# Side-chain swaps in a minibinder against BolA

The target is a truncated BolA protein from Alphaproteobacteria.

Target sequence: MGLAEEIRSRLQEAFAPTRLEVRNDSARHAGHAGDDGTGESHWHVAIEAPAFADMSRLARHRAVHDALGPDIMGRIHALGLEIG

Starting minibinder sequence: PYGLTKEDLDEIVNGGYSLEEQIFFIAQTSGVEVDVIRERFRDPESKRRALAALREEAERRAAQ

Co-folded model of the target and the binder:
């Protein structure tokens, strides 16, 4: 299972989002010092879910981080989040 | 989307989070690349300076 599919699966399970976009942005960073050539270093996630309405901004970021877990978070260099 | 406050920063640093969690939360809320935050948090002196700079920026932003 690819990393995009793992990210999508964990967020779907955790939040049942009304909108979920997972994008690999690594190609836009190809050849930069932070690019290790894996093709999985830079990611963007846009997620909207009813559960976030009751959360502070930090709580939203924490919940997403917890849902992805230390194994996924340890494999990426940069993650952009839009949470609504 | 970006906008780390002093209150957020205090909670991140003092809230019992692991170093990796602190790095992630700061990067997401400040808009600074995670690798930059990791580098700054590699030793206590660099971390203290980075936190001071983030706090100053949060104050500047709140004054606007």
């Amino acid at each position: 299972m690819g990393l995009a599919e793992e990210i999508r699966s964990r967020l779907q399970e955790a939040f049942a989002p009304t909108r979920l976009e997972v994008r690999n942005d690594s190609a836009r960073h190809a050849g930069h010092a932070g690019d290790d050539g894996t093709g999985e270093s830079h990611w963007h996630v846009a997620i909207e879910a009813p559960a976030f309405a009751d959360m502070s901004r930090l709580a939203r970021h924490r919940a997403v981080h917890d849902a992805l877990g230390p194994d996924i978070m340890g494999r990426i260099h940069a993650l952009g989040l839009e949470i609504g | 989307p970006y906008g780390l406050t002093k209150e957020d920063l205090d909670e991140i640093v003092n809230g019992g989070y692991s170093l990796e969690e602190q790095i992630f939360f700061i990067a997401q809320t400040s808009g600074v690349e995670v690798d930059v935050i990791r580098e700054r948090f590699r030793d206590p002196e660099s971390k203290r300076r980075a936190l001071a700079a983030l706090r100053e920026e949060a104050e500047r932003r709140a004054a606007q």

Every structure here is computed, and every verdict on binding is a prediction drawn from it, not a measurement.

1. The first variant makes the swap Phe25→Leu in the binder's second helix, and the modelled interaction stays about the same. Leu25 lies against the target's His61 and Arg62, but the starting design cannot be placed reliably on the target, so there are no earlier contacts to compare. The start remains the best design so far.

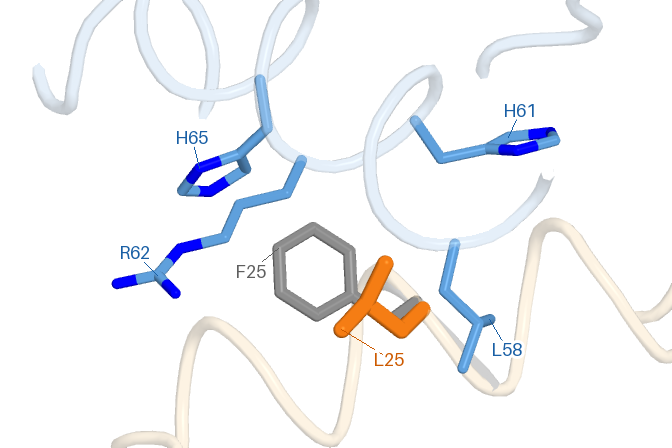
Phe25→Leu beside target Leu58, His61, Arg62 and His65, with the old side chain in gray, the new one in orange and target residues in blue. In every panel, a dashed line is a polar contact in that particular model; some don't hold up in repeat predictions, and the text doesn't count them.

2. With Tyr17→Arg, in the loop before the second helix, the design is expected to be a weaker binder. Neither version has a dependable position on the target, so contacts cannot explain the difference. Tyr17 stays.

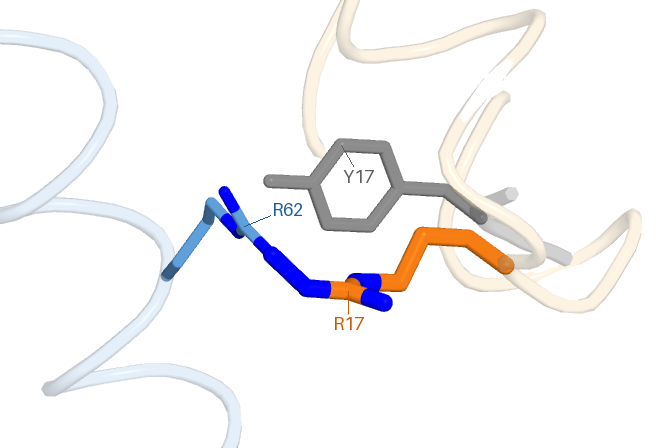
Tyr17→Arg, shown with target Arg62.

3. Glu33→Asp, in the loop between the second and third helices, leaves the modelled interaction essentially unchanged. The swap shortens the side chain while keeping its negative charge, and the binder's placement is still uncertain. It is not carried forward.

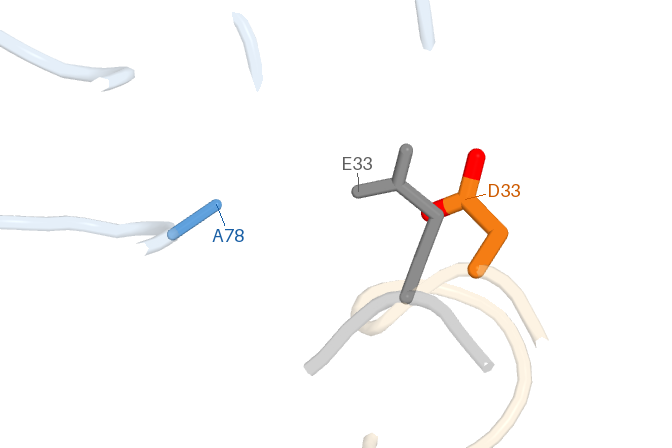
Glu33→Asp, shown with target Ala78.

4. Phe24→Glu + Gln28→Tyr alters the second helix, and the modelled interaction gets weaker. An aromatic ring becomes an acid, while an amide one turn away becomes a ring. With no trustworthy arrangement before or after, neither swap can be singled out, and both are dropped.

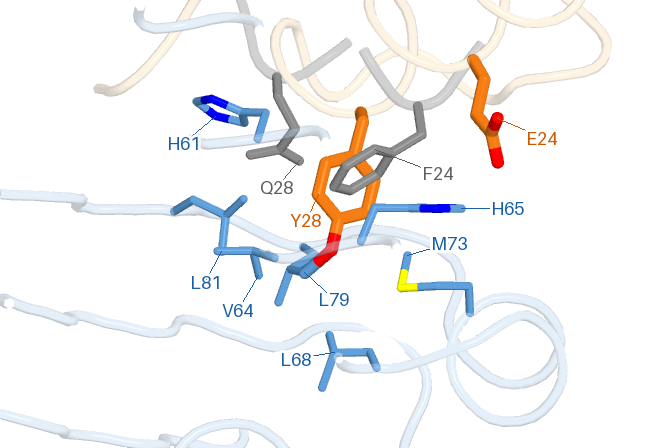
Phe24→Glu + Gln28→Tyr, with target residues including His61, His65, Met73, Leu79 and Leu81.

5. The related pair Phe24→Glu + Gln28→Leu is expected to give a weaker binder than the start. Position 28 now holds a smaller, nonaromatic hydrophobic group in place of the last variant's tyrosine, but the complex remains too uncertain to interpret. The start is still the best design so far.

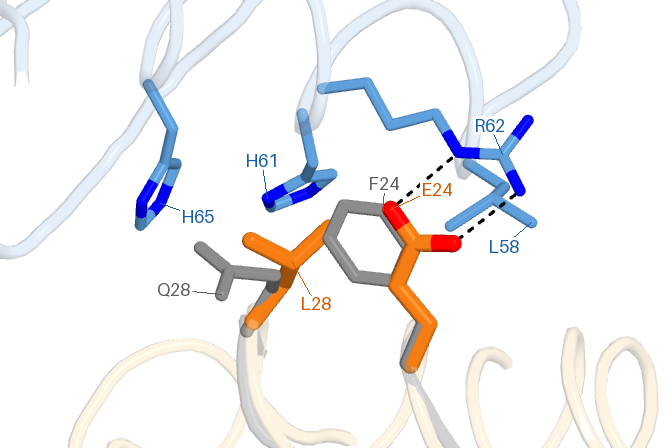
Phe24→Glu + Gln28→Leu, with the old binder overlaid on the new pose near target Leu58, His61, Arg62 and His65.

6. When Asp8→Glu is made in the first helix, the modelled interaction gets stronger. The binder now takes a well-defined position, with Glu8 forming a salt bridge to the target's Arg57. Glutamate has the same charge as aspartate but is one methylene longer, so the gain plausibly comes from reach: the acid can meet the arginine more easily. This becomes the best design so far.

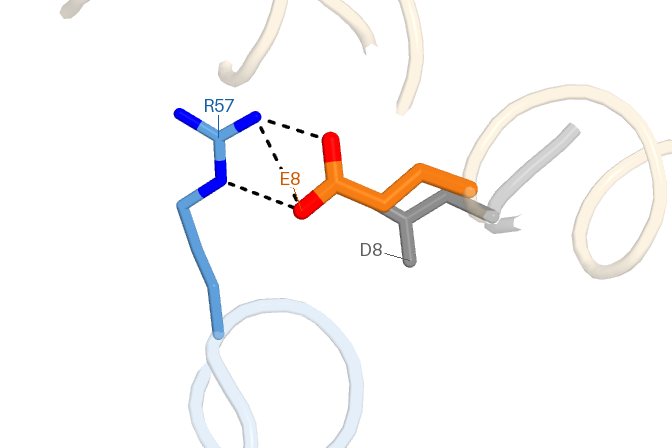
Asp8→Glu, shown with target Arg57.

7. Phe25→Leu returns, this time with Glu8 in place, and makes no real difference to predicted binding. Phe25 rests against the target's Leu58, His61, Arg62 and His65. Leucine keeps all of these but His65, and the binder's Gln28 picks up contact with target Leu81. A smaller hydrophobic side chain seems to serve about as well as the ring, and the swap is set aside.

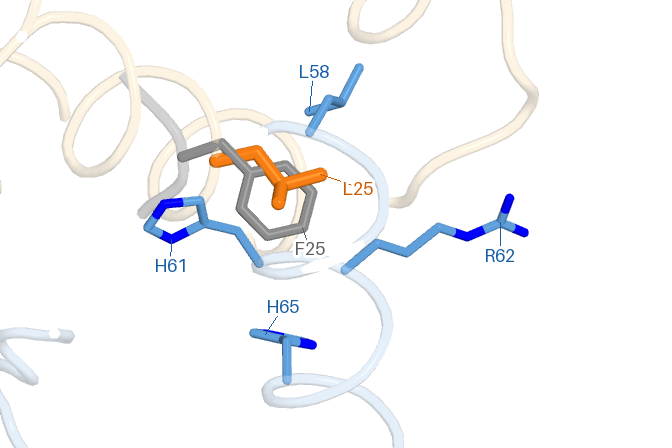
Phe25→Leu among target Leu58, His61, Arg62 and His65.

8. Thr29→Leu, toward the end of the second helix, is expected to make a much stronger binder. Threonine touches only the target's Arg57, whereas leucine reaches Arg57, Leu58 and His61. The likely reason is that a longer, nonpolar side chain covers this patch of target helix more fully, and leucine also generally suits a helix better than threonine does. The best design so far now carries Glu8 and Leu29.

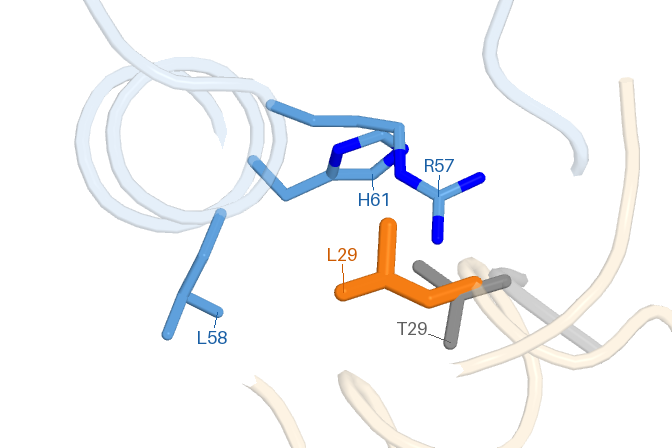
Thr29→Leu beside target Arg57, Leu58 and His61.

9. Glu11→Phe, in the first helix, weakens the modelled interaction. Glu11 lies against the target's Leu58 and forms a salt bridge with its Arg62, while phenylalanine keeps only the Leu58 contact. Among other shifts, the binder's Phe25 loses touch with Leu58, and its Arg38 no longer rests against target His77. The bulky ring may be unsettling its surroundings as well as removing a charge, and Glu11 stays.

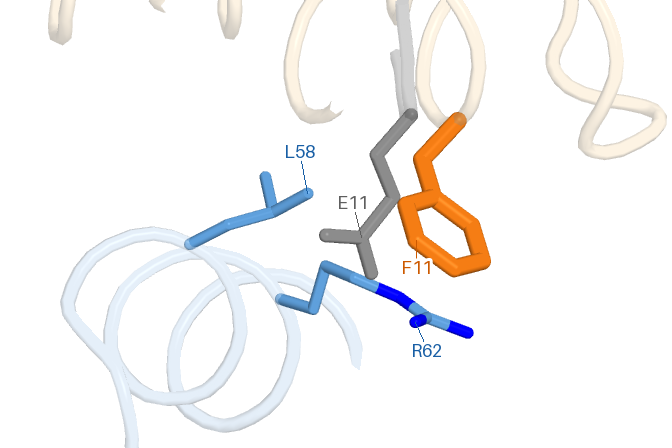
Glu11→Phe, shown with target Leu58 and Arg62.

10. After Gln28→Tyr in the second helix, the design is expected to be a weaker binder. Gln28 sits against the target's His61 and hydrogen bonds to the backbone of Leu79 and Leu81 in a target strand. Tyrosine touches the same residues without those bonds, and the salt bridge from binder Glu11 to target Arg62 also goes. Glutamine's amide can both donate and accept hydrogen bonds, which probably suits exposed backbone better than a ring does. Gln28 is kept.

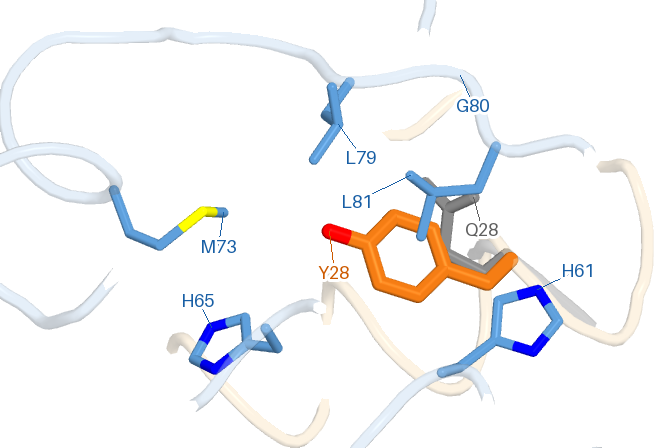
Gln28→Tyr among target His61, His65, Met73, Leu79, Gly80 and Leu81.

11. Gln28→Val, at the same position, makes the modelled interaction much weaker. Valine touches the target's His61 and Leu81, but its side chain cannot hydrogen bond to the strand. Elsewhere, binder Leu29 leaves target Leu58, the Glu11 salt bridge breaks, and binder Val34 replaces Arg38 in bonding to the backbone of target His77. Together with the tyrosine result, this suggests that Gln28 helps hold the wider interface in register, and it stays.

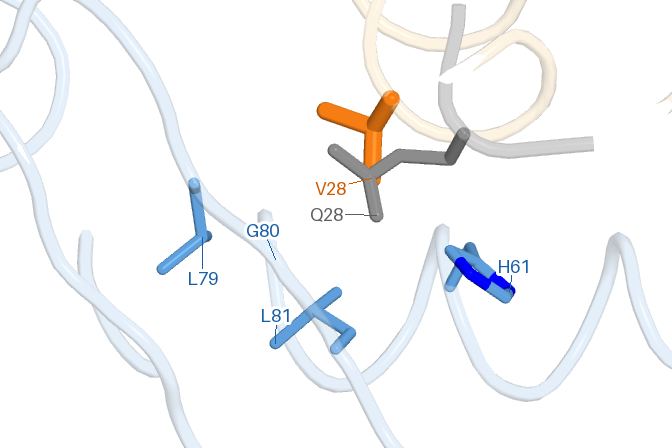
Gln28→Val beside target His61, Leu79, Gly80 and Leu81.

12. Tyr17→Gln + Asp35→Leu changes a loop and the third helix, and the expected result is a weaker binder. Gln17 keeps tyrosine's hydrogen bond to the target's Arg62 but not its packing. Leu35 touches target Ala33, giving up aspartate's hydrogen bond and close contact with target His77. The binder's Arg38 also stops hydrogen bonding to His77, as does its Gln28 to target Leu81. Either swap could be responsible, and neither is retained.

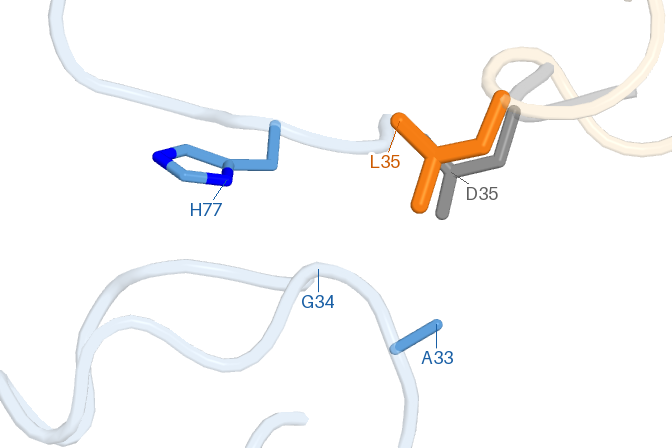
Asp35→Leu, shown with target Ala33, Gly34 and His77.

13. Phe24→Glu, now alone in the second helix, leaves predicted binding about level. The ring lies against the target's His65, Met73, Leu79 and Leu81, whereas glutamate contacts only His65 and hydrogen bonds to it. The binder's Gln28 also gains a hydrogen bond to His65 while losing the one to Leu81. New polar contacts may offset the lost hydrophobic ones, and the best design so far keeps Phe24.

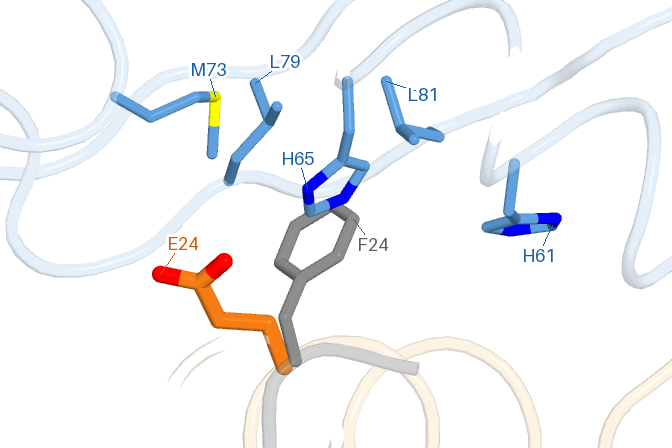
Phe24→Glu among target His61, His65, Met73, Leu79 and Leu81.

14. With Glu11→Asp in the first helix, the modelled interaction holds steady. The shorter acid only grazes the target's Leu58 and makes no salt bridge to its Arg62, while the backbone of binder Leu29 gains a hydrogen bond to target Arg57. That salt bridge therefore looks dispensable, and its loss alone is unlikely to explain the phenylalanine result in variant 9. Glu11 remains.

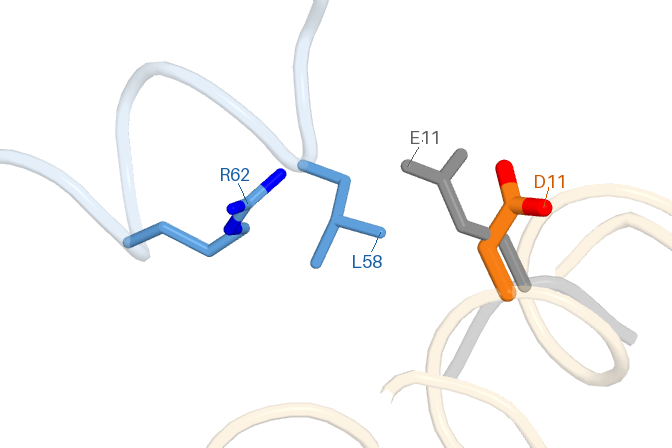
Glu11→Asp, shown with target Leu58 and Arg62.

15. Tyr2→Phe, in the binder's opening loop, is expected to bind about as well as the best design so far. Either ring merely brushes the target's Arg57, so the hydroxyl that distinguishes them appears to contribute little. The swap is not taken up.

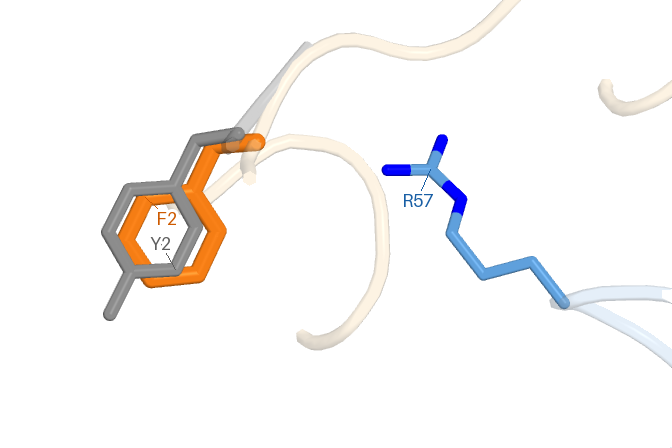
Tyr2→Phe, shown with target Arg57.

16. Glu8→Tyr + Phe25→Tyr puts a tyrosine in each of the first two helices, and the modelled interaction gets far weaker. Beforehand, Glu8 pairs with the target's Arg57 and Phe25 lies along the target helix. Afterward, the binder has no reliable placement. Losing the acid is a plausible cause, but a hydroxyl at the closely surrounded position 25 could also be costly. Both swaps are discarded.

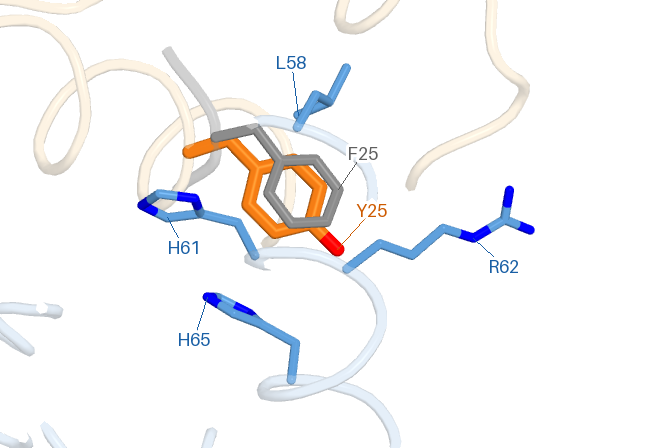
Phe25→Tyr among target Leu58, His61, Arg62 and His65.

17. The single swap Glu8→Ile is expected to yield a much weaker binder. Isoleucine touches the target's Leu58 but cannot form the salt bridge with Arg57. The binder also loses Gly3's backbone hydrogen bond to Arg57, Glu11's salt bridge and Leu29's contact with Leu58. A hydrophobic contact seems a poor substitute for the charge pair, and Glu8 stays.

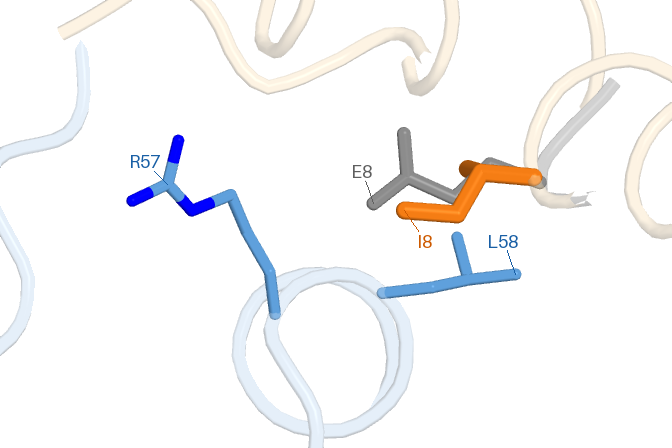
Glu8→Ile beside target Arg57 and Leu58.

18. Glu8→Arg reverses the charge at that position, and the modelled interaction weakens sharply. The design that paired with the target's Arg57 gives way to one that cannot be placed with confidence, perhaps because the arginines repel. Aspartate, isoleucine and arginine all fall short of glutamate here, which suggests that both negative charge and length matter. The best design so far is unchanged.

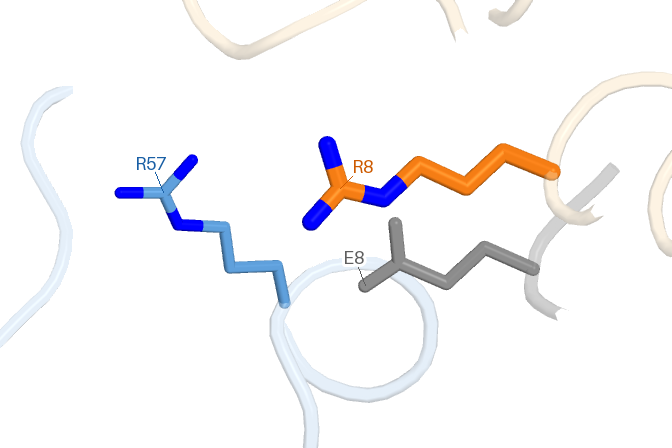
Glu8→Arg, shown with target Arg57.

19. With Glu21→Leu + Phe25→Leu, both in the second helix, the modelled interaction gets stronger. Glu21 touches the target's His65 but sits close to the like charge of its Asp66, and leucine keeps the contact without that repulsion. Leu25 holds on to target His61 and Arg62 while releasing Leu58 and His65. Elsewhere, binder Glu20 now touches and hydrogen bonds to His65, Glu8 reaches Leu58, and Gln28 loses its bond to target Leu81. Phe25→Leu alone made little difference in earlier designs, so relief of the repulsion is a reasonable explanation, though Glu21→Leu is never tested separately. Both swaps are kept.

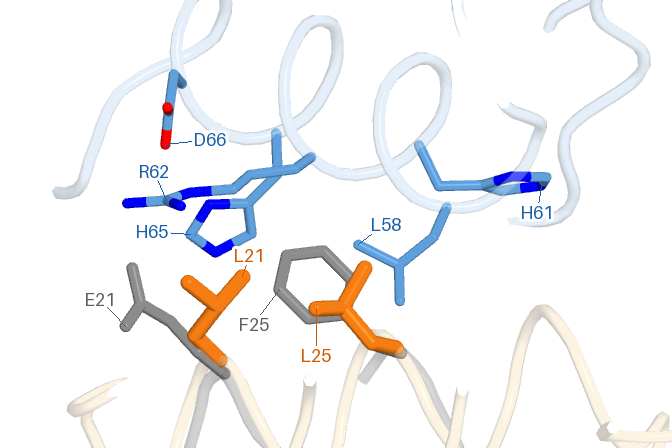
Glu21→Leu + Phe25→Leu, with target Leu58, His61, Arg62, His65 and Asp66.

The best design overall is variant 19, which carries Asp8→Glu + Glu21→Leu + Phe25→Leu + Thr29→Leu. Its interface is modelled with confidence, and it is expected to be a far stronger binder than the start.

Final sequence: PYGLTKEELDEIVNGGYSLELQIFLIAQLSGVEVDVIRERFRDPESKRRALAALREEAERRAAQ

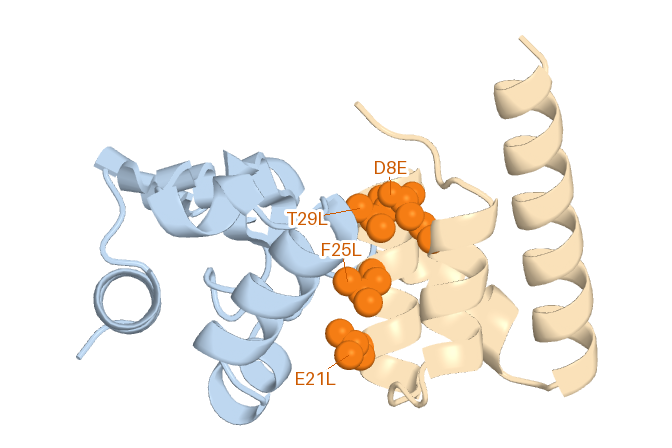
The whole final complex, with the target in pale blue, the binder in pale orange and the side chains that differ from the start as orange spheres.

Along the target helix from Arg57 to His65, the predictions favor a charge pair beside a hydrophobic face. Binder position 8 does best with glutamate, an acid long enough to reach Arg57, and position 29 with leucine against Arg57, Leu58 and His61. Position 25 accepts leucine or phenylalanine, and an uncharged leucine at 21, near target Asp66, is favored at least in combination with Leu25.

Beyond that helix, the predictions favor glutamine at binder position 28, hydrogen bonding to the strand backbone at target Leu79. The best design also keeps Tyr17 against target Arg62, and Asp35 and Arg38 bonded to target His77, although their individual contributions are less certain. There is some latitude at binder position 24, which takes phenylalanine or glutamate, at 11, which takes either acid, and at 2, which takes either ring tried. The swaps to avoid, by these predictions, are those that shorten, remove or reverse the acid at 8, put valine or tyrosine at 28, place phenylalanine at 11, or give up Tyr17 for arginine or for glutamine paired with Leu35.